# Reshaping a nanobody against a bacterial RraB-domain protein

The target is a bacterial protein containing a regulator of ribonuclease activity B (RraB) domain.

Target sequence: MISLQSLHDLFENMRSAPQVDVSARLLWGYFFFGETSEPLELLAEELERLGYTVVRLELTDDEFSYVLHVELIEHHTPQSLFDRNSELEALAAVHEGISYDGMDVGPVS

The site is a largely helical surface, formed by target residues 46 to 50 and 83 to 94 together with M1. It mixes charged side chains with nonpolar ones.

The binder is a 115-residue nanobody, numbered sequentially rather than by an antibody scheme.

Starting sequence: QVQLQESGGGLVQAGGSLRLSCAVSGITGIVAVAYWYRQAPGKQRELVAIILLSGTTDYADSAKGRFTISRDNTKNTVYLQMDNLKPEDTAVYYCNAADTRGSYWGQGTQVTVSS

The two are predicted to dock like this:
């Protein structure tokens, strides 16, 4: 799991970049991997109830794993992103064979 | 070892209130996700409420507007405030808590609502 200090460093780097305003609501993506699709389908349903948008659930390009990509439009600080990562990792840990792989961020439009 | 202890159940008249507690011990961090489930005799266990570390919550339709899940991270304790109780709320209530390693169940607490 990404440390709180690493997230502080990430946010400091993003503040220096003109293309992303970290003080705004942004499009945050979250990624999960599994060897089979069924546990990821269950997780996707749970995440939809919690307000996430499911972007895709499909085989990876190498066809050895499935990836679940979900999104939220939200604001984060290093602490709130750390808490988000902790809860997503815990949600994944309820299911056998799934791992939480992390997040990315981009502009809403 | 992680242990969950539910408390606060009991007998209450319809229209009354109860507050359930789930104290989590033996965990090496903070409870990241917590759930309340219930199971009435002869029925399947059903989800009642979920709360995330972020404070995000969700409720079963039968609980919305009457039940409130909350947490105190300094005590690693999760609560279920149940208001306007009805006889159909009669069940054993279980907490389930999850961290990055997996999930853990309590032994349950009985709630009985009389008409």
């Amino acid at each position: 799991m990404i440390s709180l200090q690493s997230l502080h460093d990430l946010f400091e780097n993003m503040r220096s970049a003109p293309q992303v305003d970290v003080s705004a609501r942004l499009l945050w993506g979250y990624f999960f991997f599994g060897e089979t699709s069924e546990p990821l389908e269950l997780l996707a349903e749970e995440l939809e109830r919690l307000g996430y948008t499911v972007v895709r659930l499909e085989l990876t390009d190498d066809e050895f794993s499935y990836v679940l990509h979900v999104e939220l439009i939200e604001h984060h600080t290093p602490q709130s992103l750390f808490d988000r990562n902790s809860e997503l990792e815990a949600l994944a840990a309820v299911h056998e064979g799934i791992s939480y792989d992390g997040m990315d961020v981009g502009p809403v439009s | 070892q992680v242990q969950l202890q539910e408390s606060g159940g009991g007998l209450v008249q319809a229209g009354g209130s109860l507050r359930l507690s789930c104290a989590v011990s033996g965990i090496t961090g903070i409870v990241a996700v917590a759930y309340w489930y219930r199971q009435a005799p002869g029925k399947q266990r059903e989800l009642v409420a979920i709360i995330l570390l972020s404070g995000t919550t969700d409720y079963a339709d039968s609980a919305k507007g009457r039940f409130t899940i909350s947490r105190d991270n300094t005590k690693n304790t999760v609560y279920l405030q149940m208001d306007n109780l009805k006889p159909e709320d009669t069940a054993v209530y279980y907490c389930n808590a999850a961290d990055t390693r997996g999930s853990y169940w309590g032994q349950g607490t009985q709630v009985t609502v009389s008409s």

All structures and binding changes here are computed predictions, and none has been confirmed by measurement. Each variant is built on the best design so far and compared with it. At first that is the starting design, which has no reliably modelled position on the target.

## The three CDR loops

For the binder carrying L52→M in CDR2, predicted association is disfavored relative to the start. Methionine is longer and more flexible than leucine, but neither design docks convincingly, so no contact explains the difference.

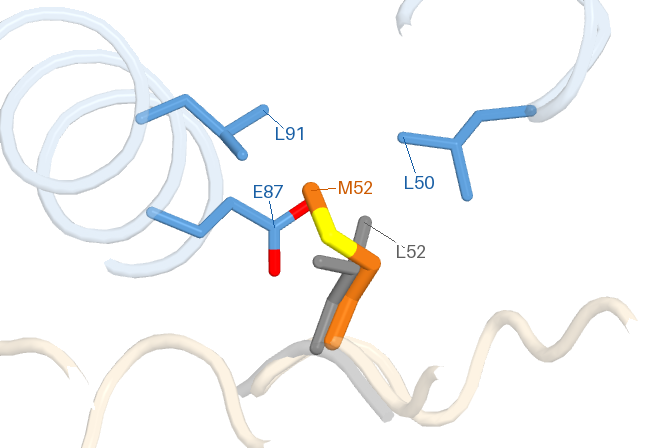
Binder L52→M near target L50, E87 and L91, with the old side chain gray, the new one orange and target residues blue. Here and below, any dashes link polar atoms that lie close in one sampled model; only those that persist from model to model count as bonds in the text.

Y59→F in CDR2 with T100→F in CDR3 is predicted to weaken binding. Both mutations remove a hydroxyl, and the second adds a bulky ring. The binder's placement remains uncertain.

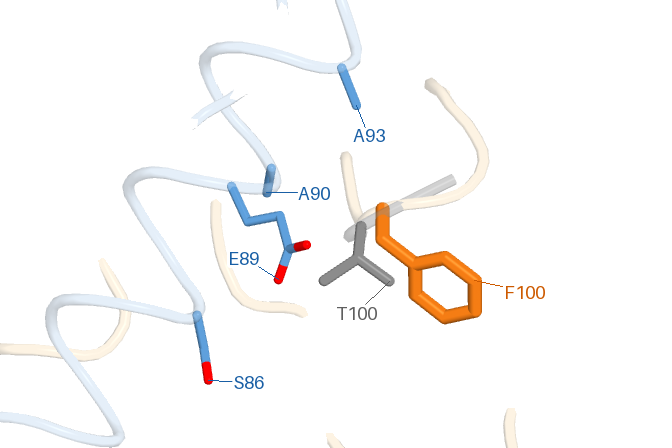
Binder T100→F near target S86, E89, A90 and A93.

The combination of G29→S, L52→T and D99→L seems to hurt predicted binding. It alters all three loops without giving a dependable model of the complex, so no single mutation can be blamed.

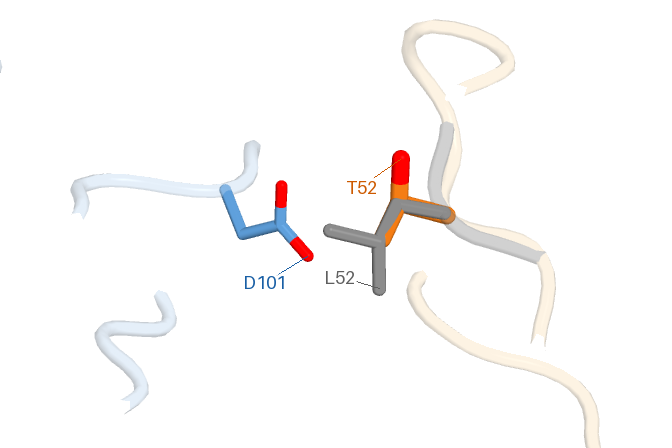
Binder L52→T near target D101, with the old binder overlaid on the new pose.

The variant with A32→G, Y35→W and L52→S is expected to engage the target less strongly than the start. It enlarges a CDR1 ring and trims two nonpolar side chains, again with no trustworthy contacts to interpret.

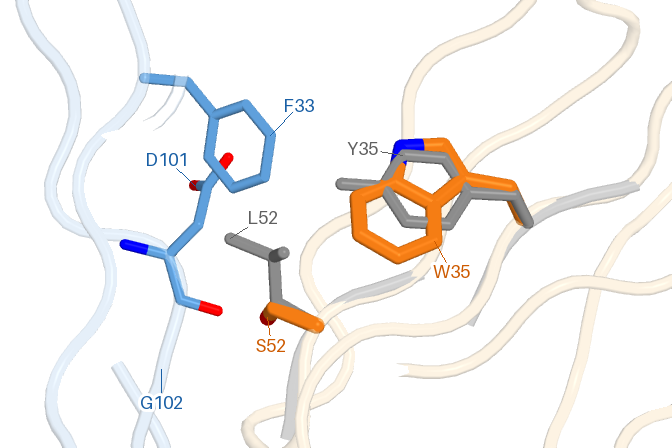
Binder L52→S and Y35→W near target F33, D101 and G102, with the old binder overlaid on the new pose.

D58→E with D99→I produces looser predicted binding. Lengthening an acidic side chain in CDR2 and removing one from CDR3 leaves the docking unresolved.

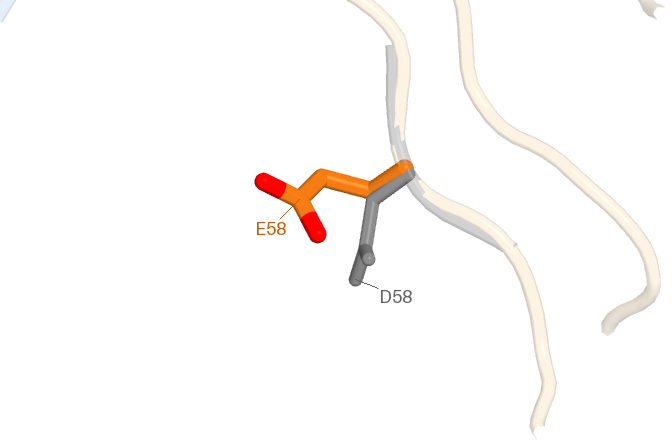
Binder D58→E, with the old binder overlaid on the new pose and no target residue close enough to draw.

With L52→I and S54→G, modelled association is disfavored. Isoleucine branches closer to the backbone and glycine gives up a hydroxyl, but without a settled pose the cause is unclear. The starting design remains the best so far.

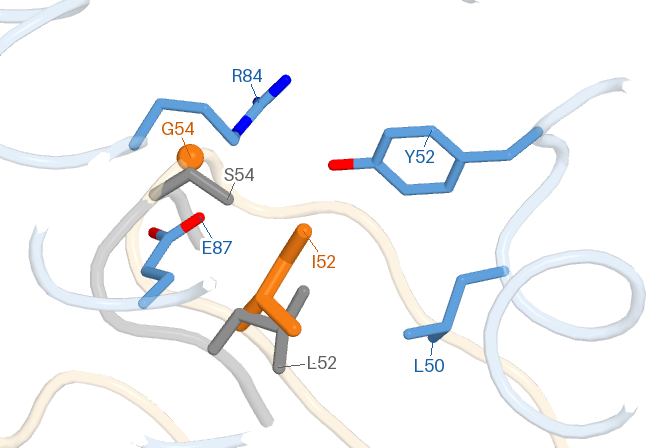
Binder L52→I and S54→G near target L50, Y52, R84 and E87.

## The flank of CDR2 and the end of CDR3

T56→N with S103→A is predicted to strengthen binding greatly, and both mutations are carried forward. A well-defined complex now appears. Binder N56 rests against target L50 and hydrogen-bonds to its backbone, while binder A103 packs against target V94.

Asparagine's amide reaches farther than threonine's hydroxyl, which may bring that backbone within range. Alanine plausibly suits a nonpolar valine better than serine does. Since the mutations arrive together, neither can take the credit alone.

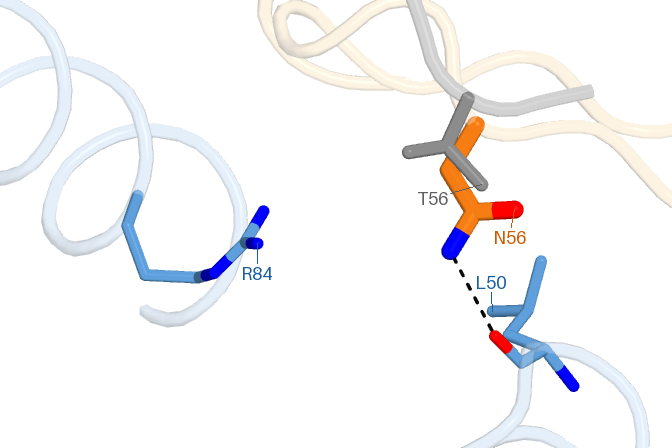
Binder T56→N near target L50 and R84.

G55→L, combined with the reversals N56→T and A103→S, seems to hurt predicted binding badly. The defined pose disappears, including the contacts with target L50 and V94. Binder G55 had no consistent contact itself. Glycine may help the loop turn, but the reversals alone could explain the loss.

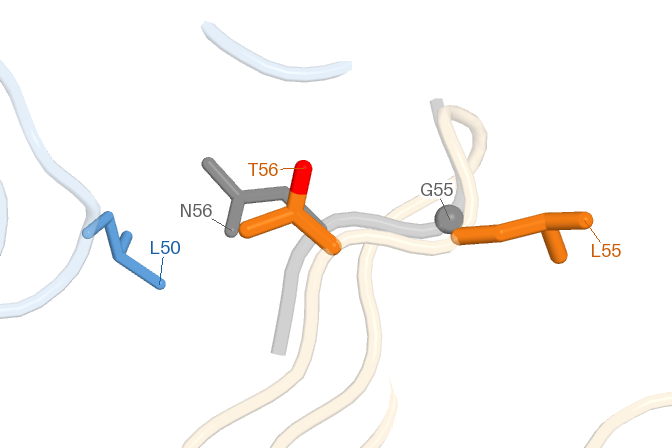
Binder N56→T and G55→L near target L50.

## The middle of CDR2

The L52→M variant is expected to engage the target far less strongly than the best design so far. Binder L52 nestles among target L50, E87 and L91, whereas with methionine the binder cannot be placed reliably. The branched leucine may fit better in this setting.

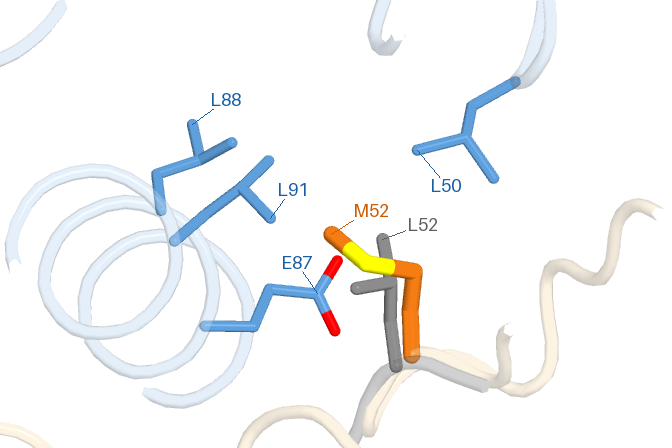
Binder L52→M near target L50, E87, L88 and L91.

S54→I produces much looser predicted binding. Binder S54 hydrogen-bonds to target E87 through both its backbone and its side chain, and with isoleucine the complex loses definition. A likely reason is that a bulky hydrocarbon cannot replace a hydroxyl as partner to an acidic group.

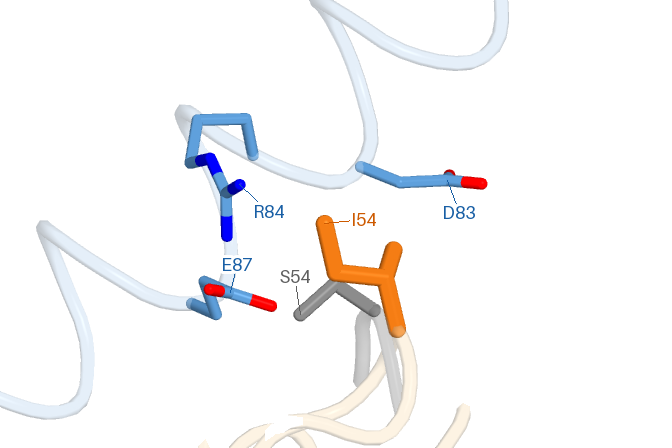
Binder S54→I near target D83, R84 and E87.

## CDR1 and CDR3

For the binder carrying I30→P, N56→T and A103→S, predicted association is strongly disfavored. Position 30 makes no lasting contact with either side chain. Binder T56 still leans on target L50 but lacks the backbone hydrogen bond, and binder S103 loses its hold on target V94.

Elsewhere, binder V33 leaves target A90, and binder Y35 loses its hydrogen bond to target E46 and its packing on V94. Proline's share in this cannot be separated from that of the reversals.

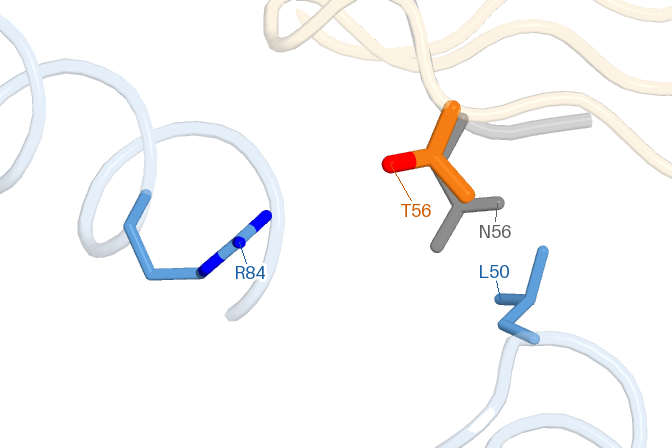
Binder N56→T near target L50 and R84.

A32→P with N56→T and A103→S is predicted to weaken binding sharply. Binder A32 touches target E87, and proline extends that contact to S86 and A90. However, binder T56 only grazes target L50, S103 has no stable contact, Y35 loses the same interactions as before, and binder I50 parts from target E46. Extra packing at one position can coincide with a poorer interface overall.

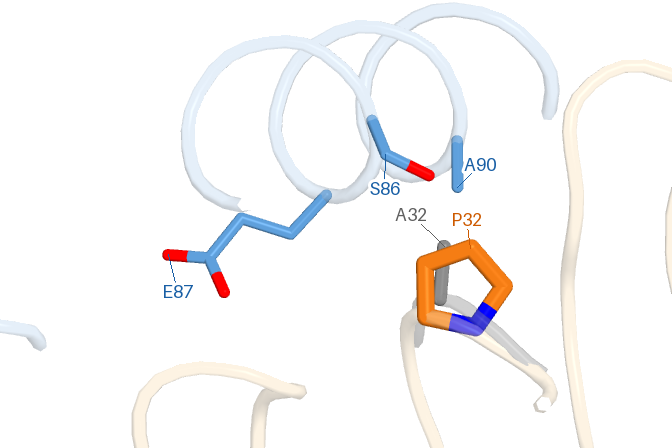
Binder A32→P near target S86, E87 and A90.

The G102→A mutation seems to help predicted binding, and it is carried forward. Binder position 102 only brushes target A93 before and after, so direct contact does not explain the gain. Alanine restricts the backbone more than glycine and may steady CDR3. Binder A32 also gains a contact with target S86.

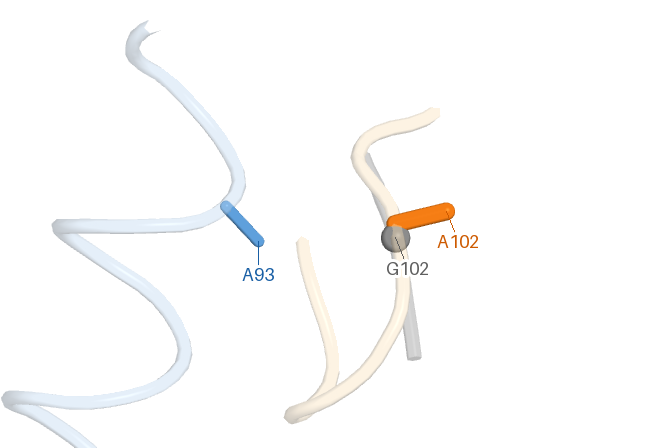
Binder G102→A near target A93.

## CDR2 and its neighbors

On this background, the L52→M variant is expected to engage the target less strongly than the best design so far. Methionine keeps leucine's contacts with target L50 and E87 but loses L91, which suggests a less complete nonpolar fit.

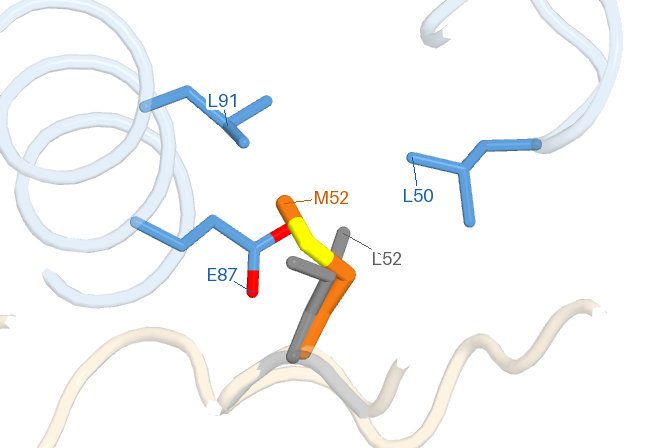
Binder L52→M near target L50, E87 and L91.

Y35→I, L52→M and R101→S together produce tighter predicted binding, and all three are carried forward. Binder I35 keeps the packing on target V94 but gives up tyrosine's hydrogen bond and packing with E46. Binder M52 now reaches target L91 as well as L50 and E87. Binder R101 only skimmed target A93, and serine has no persistent contact. Binder A32 loses its contact with target S86.

The contacts alone do not explain this gain. Since L52→M by itself was unfavorable each time, the benefit presumably comes from the other mutations or from the combination. The smaller residue at 35, for instance, might let methionine settle differently.

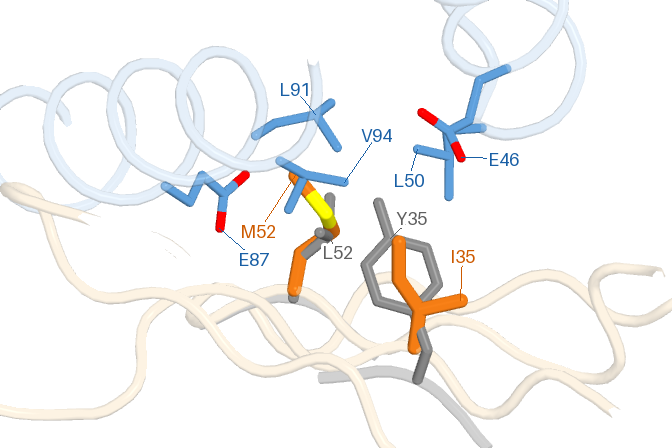
Binder L52→M and Y35→I near target E46, L50, E87, L91 and V94.

With I50→V and S54→Y, modelled association is strongly disfavored, and no dependable pose remains. Valine shortens a side chain that lay against target E46, while tyrosine puts a large ring where serine bonded to target E87. Crowding at 54 would fit the isoleucine result, though valine may contribute.

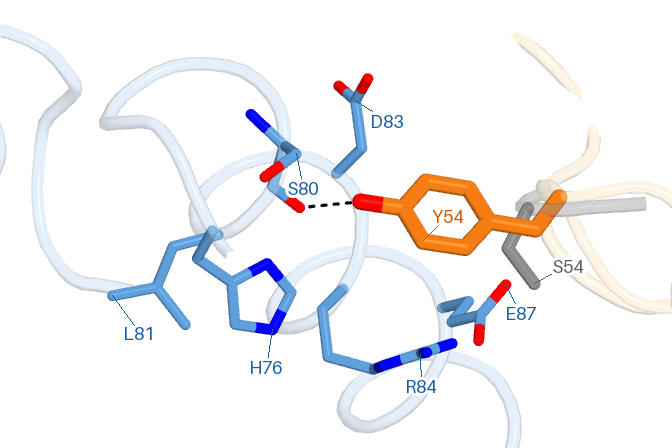
Binder S54→Y near target H76, S80, L81, D83, R84 and E87.

S54→G is predicted to weaken binding. Glycine keeps the backbone hydrogen bond to target E87 but loses the side-chain one. The penalty is milder than in the isoleucine and tyrosine variants, suggesting that small size preserves the fit and serine's hydroxyl adds to it.

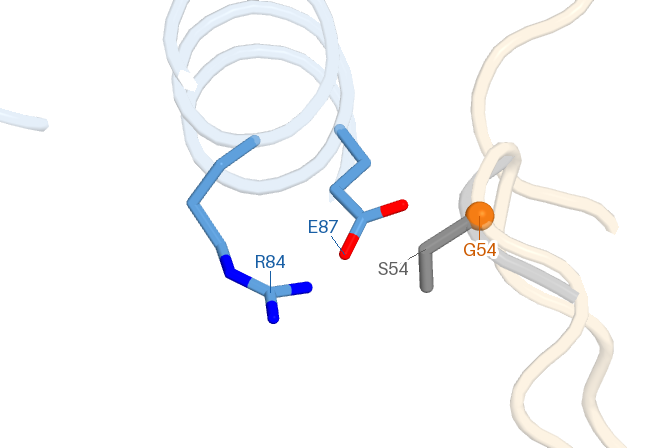
Binder S54→G near target R84 and E87.

## The assembled interface

The best design overall carries Y35→I, L52→M, T56→N, R101→S, G102→A and S103→A. It is predicted to bind far better than the start, with a confidently modelled interface.

Final sequence: QVQLQESGGGLVQAGGSLRLSCAVSGITGIVAVAIWYRQAPGKQRELVAIIMLSGNTDYADSAKGRFTISRDNTKNTVYLQMDNLKPEDTAVYYCNAADTSAAYWGQGTQVTVSS

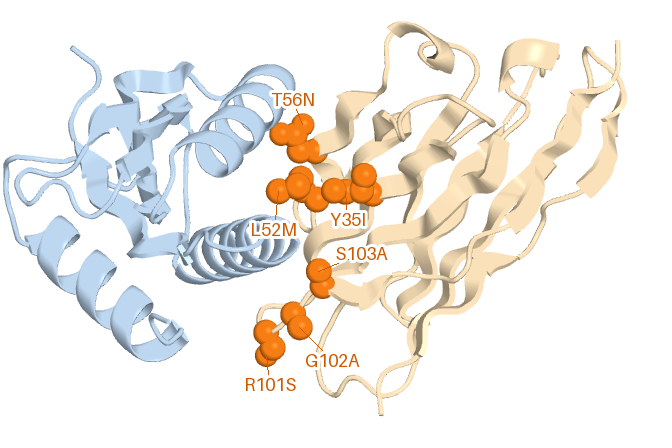
The final complex, with the target pale blue, the binder pale orange and side chains that differ from the start as orange spheres.

The predictions favor small polar side chains at binder positions 54 and 56: serine bonding to target E87, and asparagine bonding to the backbone of target L50. Asparagine was favored together with alanine at 103, and alanine is also preferred to glycine at 102.

Target L50, A90, L91 and V94 are met by nonpolar side chains, from binder V33, I35, M52, A98 and A103. Methionine at 52 is favored only in the company of I35 and S101; in the other settings tried, leucine does better.

Around this core, binder I50 packs on target E46, L53 on target D83, and T100 on target M1, S86 and E89. Binder D58 and D61 form salt bridges with target R49, which also hydrogen-bonds to the backbone of binder Y59 and lies near the like-charged binder K64. No variant isolates the value of these contacts.

The predictions argue against adding bulk or removing the hydroxyl at binder position 54, against reverting 56 and 103 together, and against assuming that a mutation behaves the same way on every background.